The surface our binder covers is a sheet of strands, rich in aromatic and aliphatic side chains and bordered by loops carrying charged ones. It belongs to a DUF6265 domain-containing protein from an Alphaproteobacteria bacterium.

Here is the target: MLRLLLAAMIAIAWVPARADIAPPPDPWTLMDMLEGHWRSQDKGRTVDEVWLGPEGTLMVGMSRTTEGLSQQFEYLRIERRKSGIVYIASPQGRNTTEFTLTQWSSASLRFENEQNDWPQIVNYRRTSDTTLEAEVSGKDKGKERGLTFRWTKVK

And here is the starting minibinder, 80 residues long: VPLPRYGEDSPASGLSIDQQAEMIRGANEAAERIEAEGEEARDAIVAEAIEKYAKDFSPEEQEAGRAFINELLDKHIDAQ

Predicted complex (target, then binder):
Amino acid sequence: MLRLLLAAMIAIAWVPARADIAPPPDPWTLMDMLEGHWRSQDKGRTVDEVWLGPEGTLMVGMSRTTEGLSQQFEYLRIERRKSGIVYIASPQGRNTTEFTLTQWSSASLRFENEQNDWPQIVNYRRTSDTTLEAEVSGKDKGKERGLTFRWTKVK
Amino acid sequence: VPLPRYGEDSPASGLSIDQQAEMIRGANEAAERIEAEGEEARDAIVAEAIEKYAKDFSPEEQEAGRAFINELLDKHIDAQ
Repeated sequence: MLRLLLAAMIAIAWVPARADIAPPPDPWTLMDMLEGHWRSQDKGRTVDEVWLGPEGTLMVGMSRTTEGLSQQFEYLRIERRKSGIVYIASPQGRNTTEFTLTQWSSASLRFENEQNDWPQIVNYRRTSDTTLEAEVSGKDKGKERGLTFRWTKVK
Repeated sequence: VPLPRYGEDSPASGLSIDQQAEMIRGANEAAERIEAEGEEARDAIVAEAIEKYAKDFSPEEQEAGRAFINELLDKHIDAQ
């Protein structure tokens, strides 16, 4: 009893690499959008965030938040690494938390760390020459939570 | 960006960010009342703040909240 074996010949169309596709712009130059002294005052809370512009592969900053008896600060930096661009926060000058740049545009930066308790997402958006917004978001003890900050540039 | 969570060694680390915000309000009110009524009223004033702002907290969260309020008050007194 003859078994018919049907072999399908698949013609593979070879598509040459598109050498005319430019790589995405280097997002490192976009870190300039954060440079300056930014302040907000809302409902008895004052926030200051300060960034020195990027120099080489490093950008440094800090933030201070006051609300009555509550006073907090953090050291901040952004590093250009071979693996990507990393946002590094050190609340109270202690343990560091790293967030990786995952999305960007001419006016926005999104940094992520899925393993952090909260937040897992840090977004910045430049809304004008003198205004900056940020949103921190993710799950806080199982509940979705976001906070938004709106700053004006200090002269 | 300001991260409103305190460090792992703070009583606040056992609280959500919303619960921390409520305890900061409680501490600010407590400080004003202690200034007016005297330090001997502190324990009663803090207990009232927990009742007002932390009624829906678990017992463990209320204990963390009380400790956090007192941490803020102690730091304020020490700075004077």

The binder lays its N-terminal loop across the sheet, while its first and third helices meet the target loop around Leu69. Nothing here is measured: every structure and every effect on binding is predicted. Each variant is built on the best design so far, which we call the working design.

## Positions 15 and 17

Against the starting design, Leu15→Lys/Ile17→Val likely loses heavily on binding. Originally, binder Leu15 grazes target Lys141, and Ile17 rests against Trp118, Asp140, Arg145 and Leu147. The variant has no reliable pose. Charge repulsion from Lys141 and lost packing are both plausible, and we cannot separate them here.

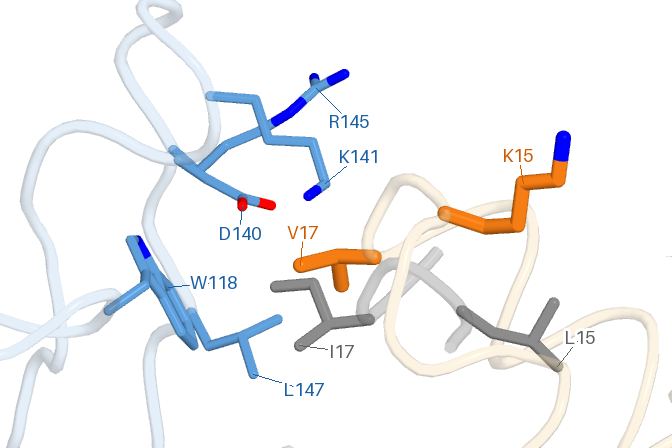
Leu15→Lys/Ile17→Val near target Trp118, Asp140, Lys141, Arg145 and Leu147, with old side chains gray, new ones orange and target residues blue. Throughout, dashed lines are the polar contacts of just the one model drawn; only those that persist from model to model count as bonds in the text.

## Positions 3 and 14

For Leu3→Phe/Gly14→Lys, the predicted result is a large loss of binding. Binder Leu3 starts against target Pro119 and Gly14 just brushes Lys141, but the variant cannot be placed confidently. The ring may be too bulky, or the added positive charge unwelcome.

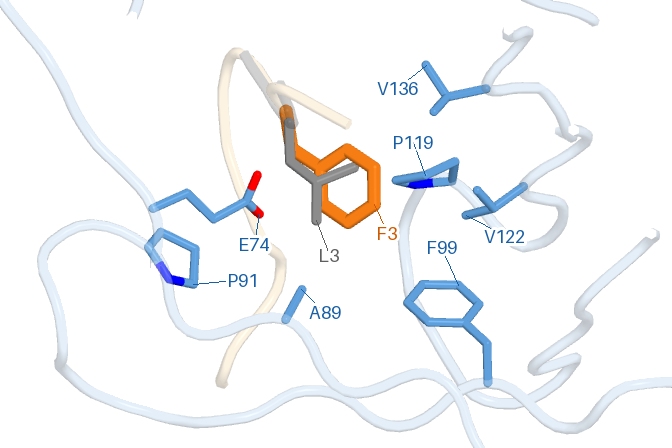
Leu3→Phe among target Ala89, Pro91, Phe99 and Pro119.

## Position 72

Here's what Leu72→Phe does: it sharply lowers predicted affinity. This leucine, on the binder's third helix, packs against target Leu69. With phenylalanine no dependable pose emerges, suggesting that being hydrophobic is not enough and shape matters too.

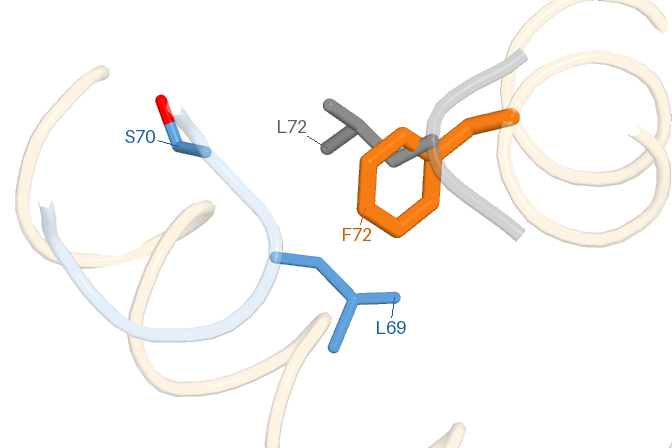
Leu72→Phe, laid onto the earlier pose, beside target Leu69 and Ser70.

## Position 5

Now Arg5→Asp, and its computed consequence for complex formation: a gain. The binder's arginine lies against target Trp118 and pairs with Asp140, but also sits close to positively charged Lys141. Aspartate instead touches Pro91 and makes a backbone hydrogen bond to Gln72. Those contacts and relief from repulsion may outweigh the lost salt bridge and some lost packing at binder Val1 and Pro4. We carry Asp5 forward.

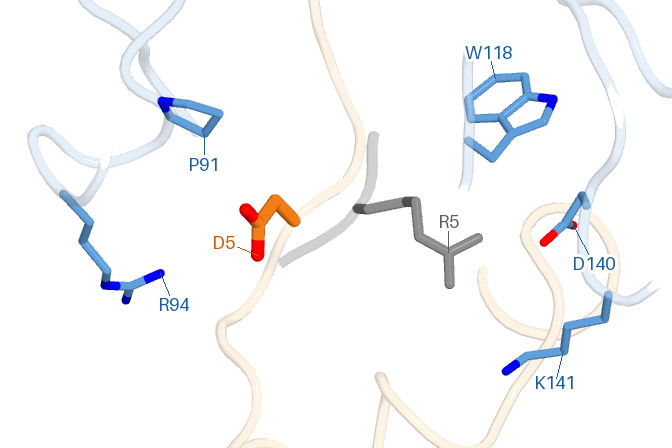
Arg5→Asp with target Pro91, Arg94, Trp118, Asp140 and Lys141.

## Position 6

Probably, Tyr6→Gln leaves the binder holding the target less tightly. The tyrosine hydrogen-bonds to target Ser70 and packs against Gln72. Glutamine gives up both to bond with the Trp118 backbone, and neighboring binder Asp5 loses its hold on Gln72 and Pro91. Fresh contacts between binder Leu3 and target Glu74 apparently do not compensate.

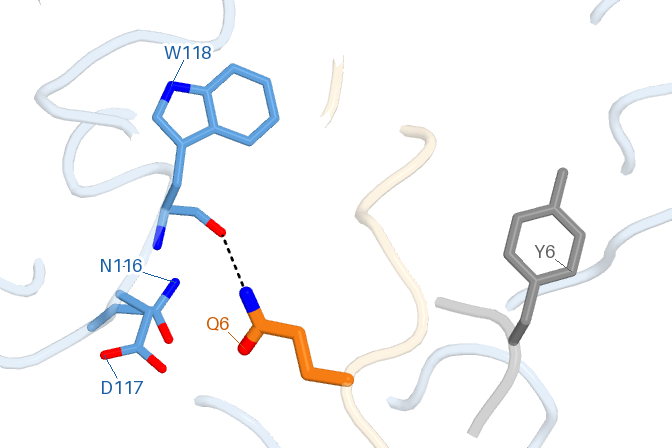
Tyr6→Gln, with the old binder laid onto the new pose, near target Asn116, Asp117 and Trp118.

## Position 6 again

Against the working design, Tyr6→Phe likely ties on binding. Phenylalanine loses the hydrogen bond to target Ser70 but keeps the packing on Gln72. Set beside the glutamine result, this suggests the ring matters more than the hydroxyl. Tyrosine stays.

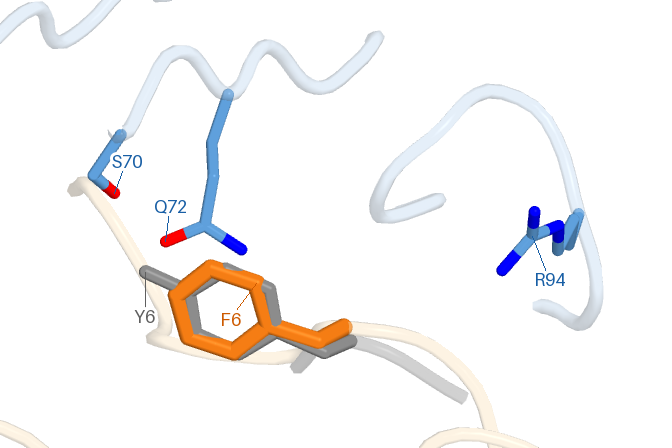
Tyr6→Phe beside target Ser70, Gln72 and Arg94.

## Position 28

When we examine Asn28→Leu, the result is a steep drop in predicted binding. In the working design, this first-helix asparagine hydrogen-bonds to the backbone of target Glu67 and Leu69 and touches Gly68. Leucine's side chain cannot make such bonds, which may be why the variant finds no convincing pose.

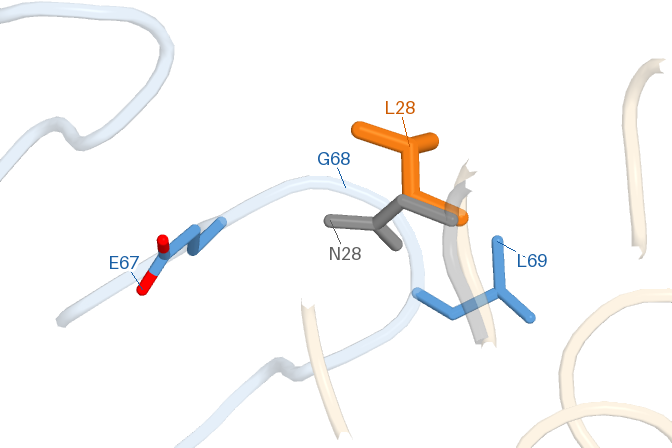
Asn28→Leu, laid onto the earlier pose, beside target Glu67, Gly68 and Leu69.

## Positions 3 and 17

What does Leu3→Ile/Ile17→Val do? It raises predicted affinity. Binder position 3 keeps target Pro91 and Pro119 but releases Phe99. Position 17 keeps Trp118 and its backbone bond to Asp140, while trading packing on Asp140 and Leu147 for Arg145. Elsewhere, binder Val1 regains Ala134, Pro4 moves from Trp118 to Leu147, and Asp5 forms a salt bridge with Arg94.

We cannot credit either substitution alone, and both join the working design. Valine's acceptability here casts suspicion on Lys15 in the first variant, although the background differs.

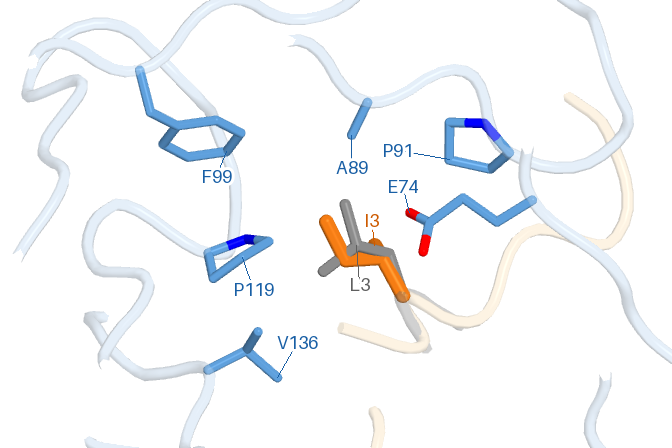
Leu3→Ile among target Ala89, Pro91, Phe99 and Pro119.

## Positions 4 and 28

Next comes Pro4→Phe/Asn28→Gly, and its modelled effect on complex formation: a large loss. Proline's packing on target Leu147 gives way to glancing contacts with Thr65, Gln72 and Glu74. Glycine drops asparagine's hydrogen bonds and scarcely reaches target Leu69. Binder Asp5 also loses its bonds to Gln72 and Arg94. Either substitution could be responsible.

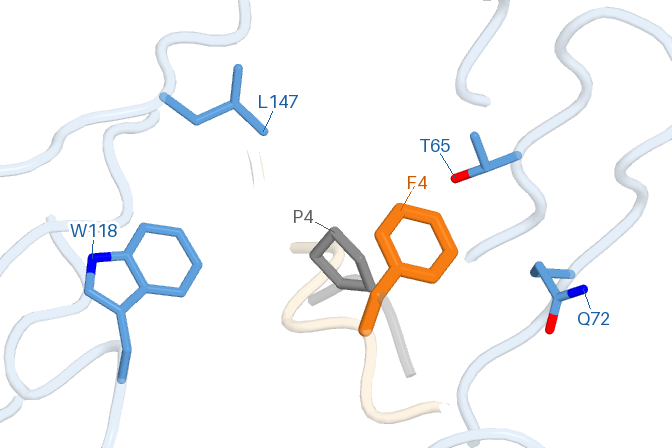
Pro4→Phe with target Thr65, Gln72, Trp118 and Leu147.

## Position 72 again

Leu72→Asp probably leaves the binder attached far less tightly. A charged group replaces the leucine that meets target Leu69, and no trustworthy pose results. Since phenylalanine also fares badly, this site seems to prefer an aliphatic side chain of leucine's size, perhaps for the binder's own fold as well.

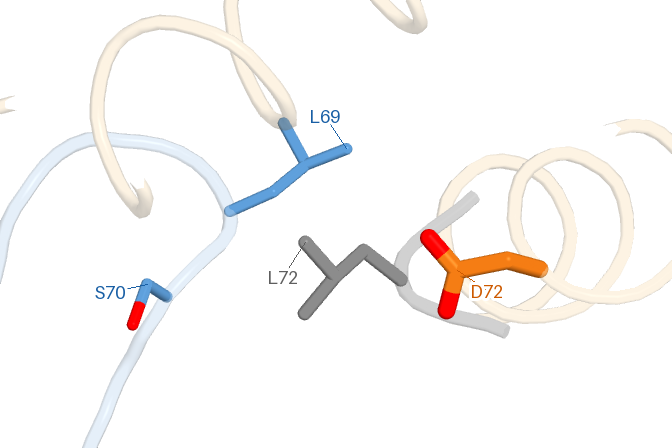
Leu72→Asp, laid onto the earlier pose, beside target Leu69 and Ser70.

## Position 4

Compared with the working design, Pro4→His likely loses by a wide margin. The pose shifts: histidine leaves target Leu147 for Pro91 and a backbone hydrogen bond to Glu74. Binder Val1 loses Val122, Pro2 loses Trp151, and Asp5 loses Gln72. Proline's compact, constrained ring may keep this whole stretch in register, which would also fit the phenylalanine variant.

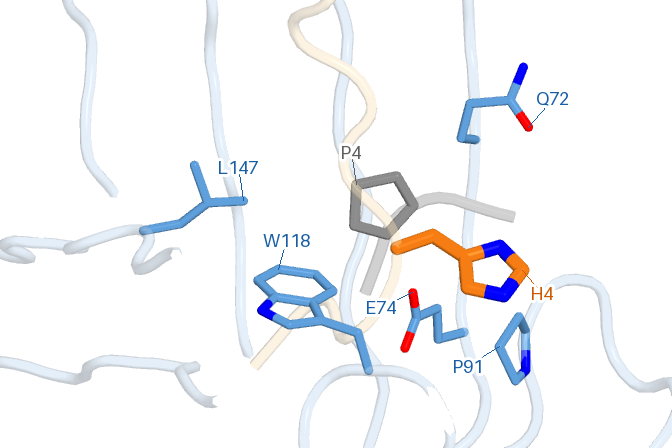
Pro4→His with target Gln72, Glu74, Pro91, Trp118 and Leu147.

## Back to position 6

Testing Tyr6→Gln on the current working design gives a large predicted loss of binding. Glutamine again abandons target Ser70 and Gln72 for the Trp118 backbone, and binder Asp5 again loses Gln72 and Pro91. This time binder Pro4 also slips from Leu147 to Trp118, reinforcing the idea that the aromatic ring positions its neighbors.

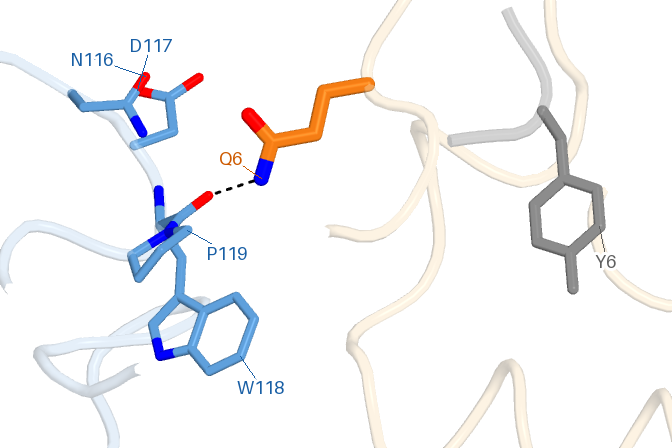
Tyr6→Gln, with the old binder laid onto the new pose, near target Asn116, Asp117, Trp118 and Pro119.

## Position 16

Here's the effect of Ser16→Pro: predicted affinity rises. Just before the binder's first helix, serine only skims target Asp140, Lys141 and Arg145. Proline packs against Lys141 and Arg145, whose long side chains offer nonpolar surface, and it may also stiffen the entry to the helix. Pro16 goes into the working design.

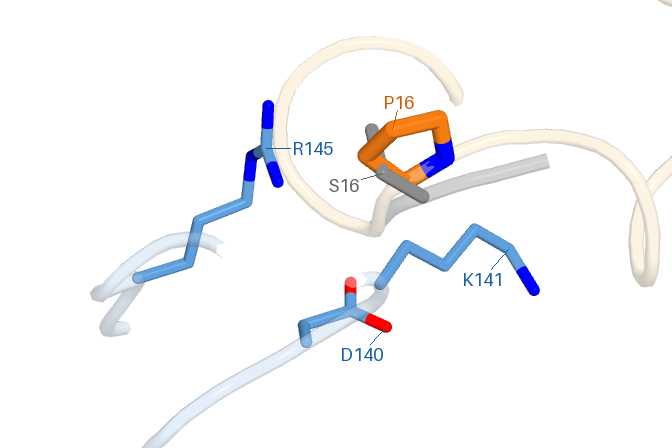
Ser16→Pro beside target Asp140, Lys141 and Arg145.

## Position 17

Take Val17→Lys, and its computed consequence for the complex: a large loss. Lysine retains valine's contact with target Trp118 and the backbone bond to Asp140, but no longer packs on Arg145. A positive charge near that arginine and Lys141 plausibly costs more than the missing contact alone would.

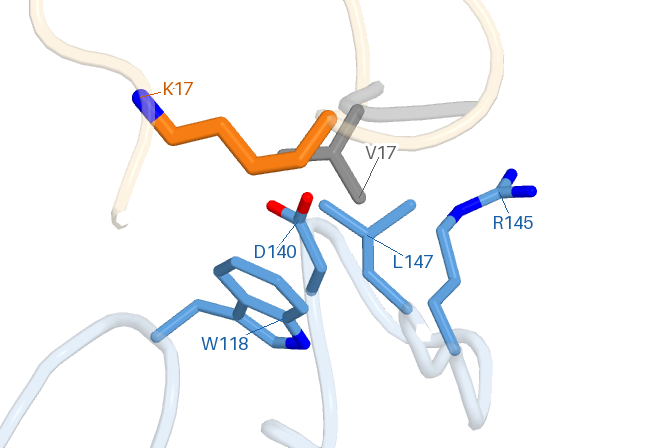
Val17→Lys with target Trp118, Asp140, Arg145 and Leu147.

## Position 1

In all likelihood, Val1→Ile leaves the binder gripping less tightly. Both residues make backbone hydrogen bonds to target Glu49, Tyr87 and Tyr124, and both nestle among Val122, Tyr124, Ala134, Val136 and Phe149. The contacts do not explain the loss, though the extra carbon might crowd the pocket.

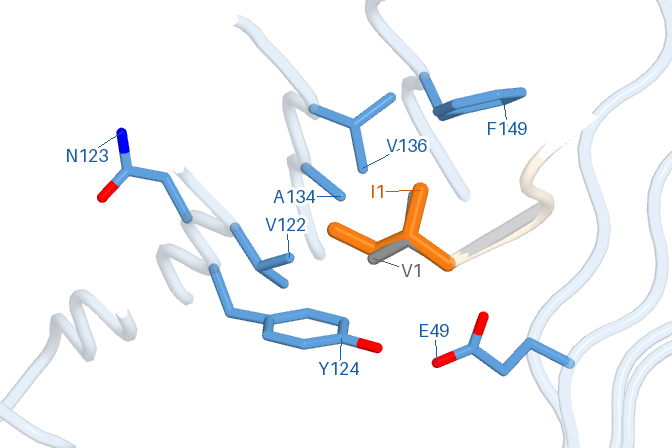
Val1→Ile among target Glu49, Val122, Tyr124, Ala134, Val136 and Phe149.

## Position 2

Against the working design, Pro2→Phe likely binds much more weakly. Proline sits against target Val47, Phe149 and Trp151. Phenylalanine moves over to Glu74, Ala89, Phe99 and Pro119, with a backbone bond to Glu74, while binder Val1 loses Val122 and Ile3 loses Pro91. The larger ring seems to find room only by disturbing its neighbors.

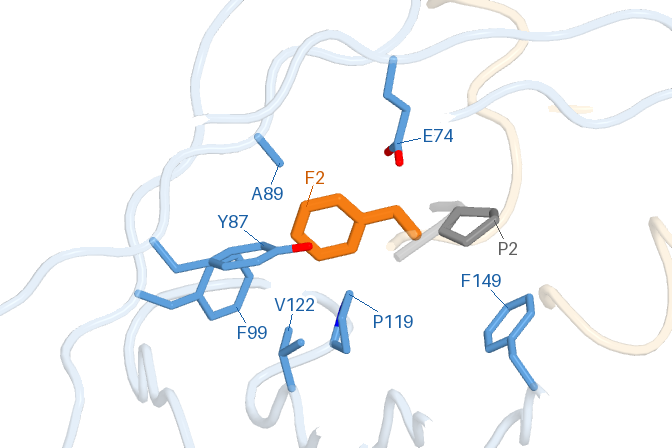
Pro2→Phe with target Glu74, Ala89, Phe99, Pro119 and Phe149.

## What the target wants

The best design overall carries Leu3→Ile/Arg5→Asp/Ser16→Pro/Ile17→Val. It is predicted to bind far better than the start, with a confidently modelled interface.

Its sequence is: VPIPDYGEDSPASGLPVDQQAEMIRGANEAAERIEAEGEEARDAIVAEAIEKYAKDFSPEEQEAGRAFINELLDKHIDAQ

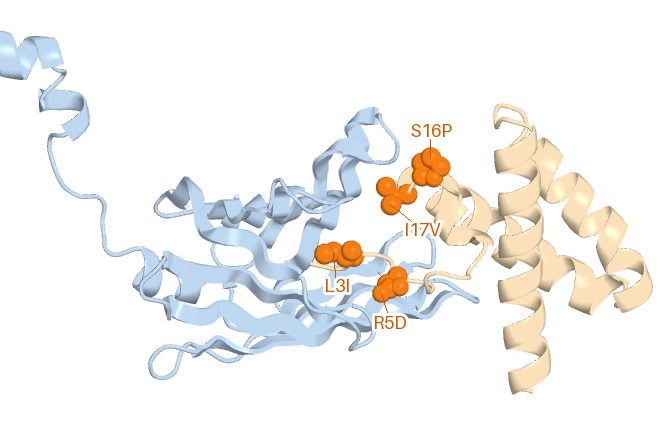
The whole final complex, with the target pale blue, the binder pale orange and side chains that differ from the start as orange spheres.

Along the binder's N-terminal loop, the predictions favor compact nonpolar residues: Val1 in its hydrogen-bonded pocket, Pro2 against target Phe149 and Trp151, Ile3 against Pro91 and Pro119, and Pro4 on Leu147. After those, they favor aspartate at position 5, near target Arg94, and an aromatic ring at position 6, on Gln72.

Beside target Lys141 and Arg145, they favor binder Pro16 and a small hydrophobic residue at 17, with the untested Asp18 supplying a salt bridge. Around target Leu69, they favor binder Asn28 for hydrogen bonds to the loop backbone and Leu72 for packing.

They argue against extra bulk at binder positions 1, 2 and 4, losing the ring at 6 or the amide at 28, and an aromatic or acidic residue at 72. They also discourage positive charge near target Lys141 and Arg145, though only positions 5 and 17 test that in isolation.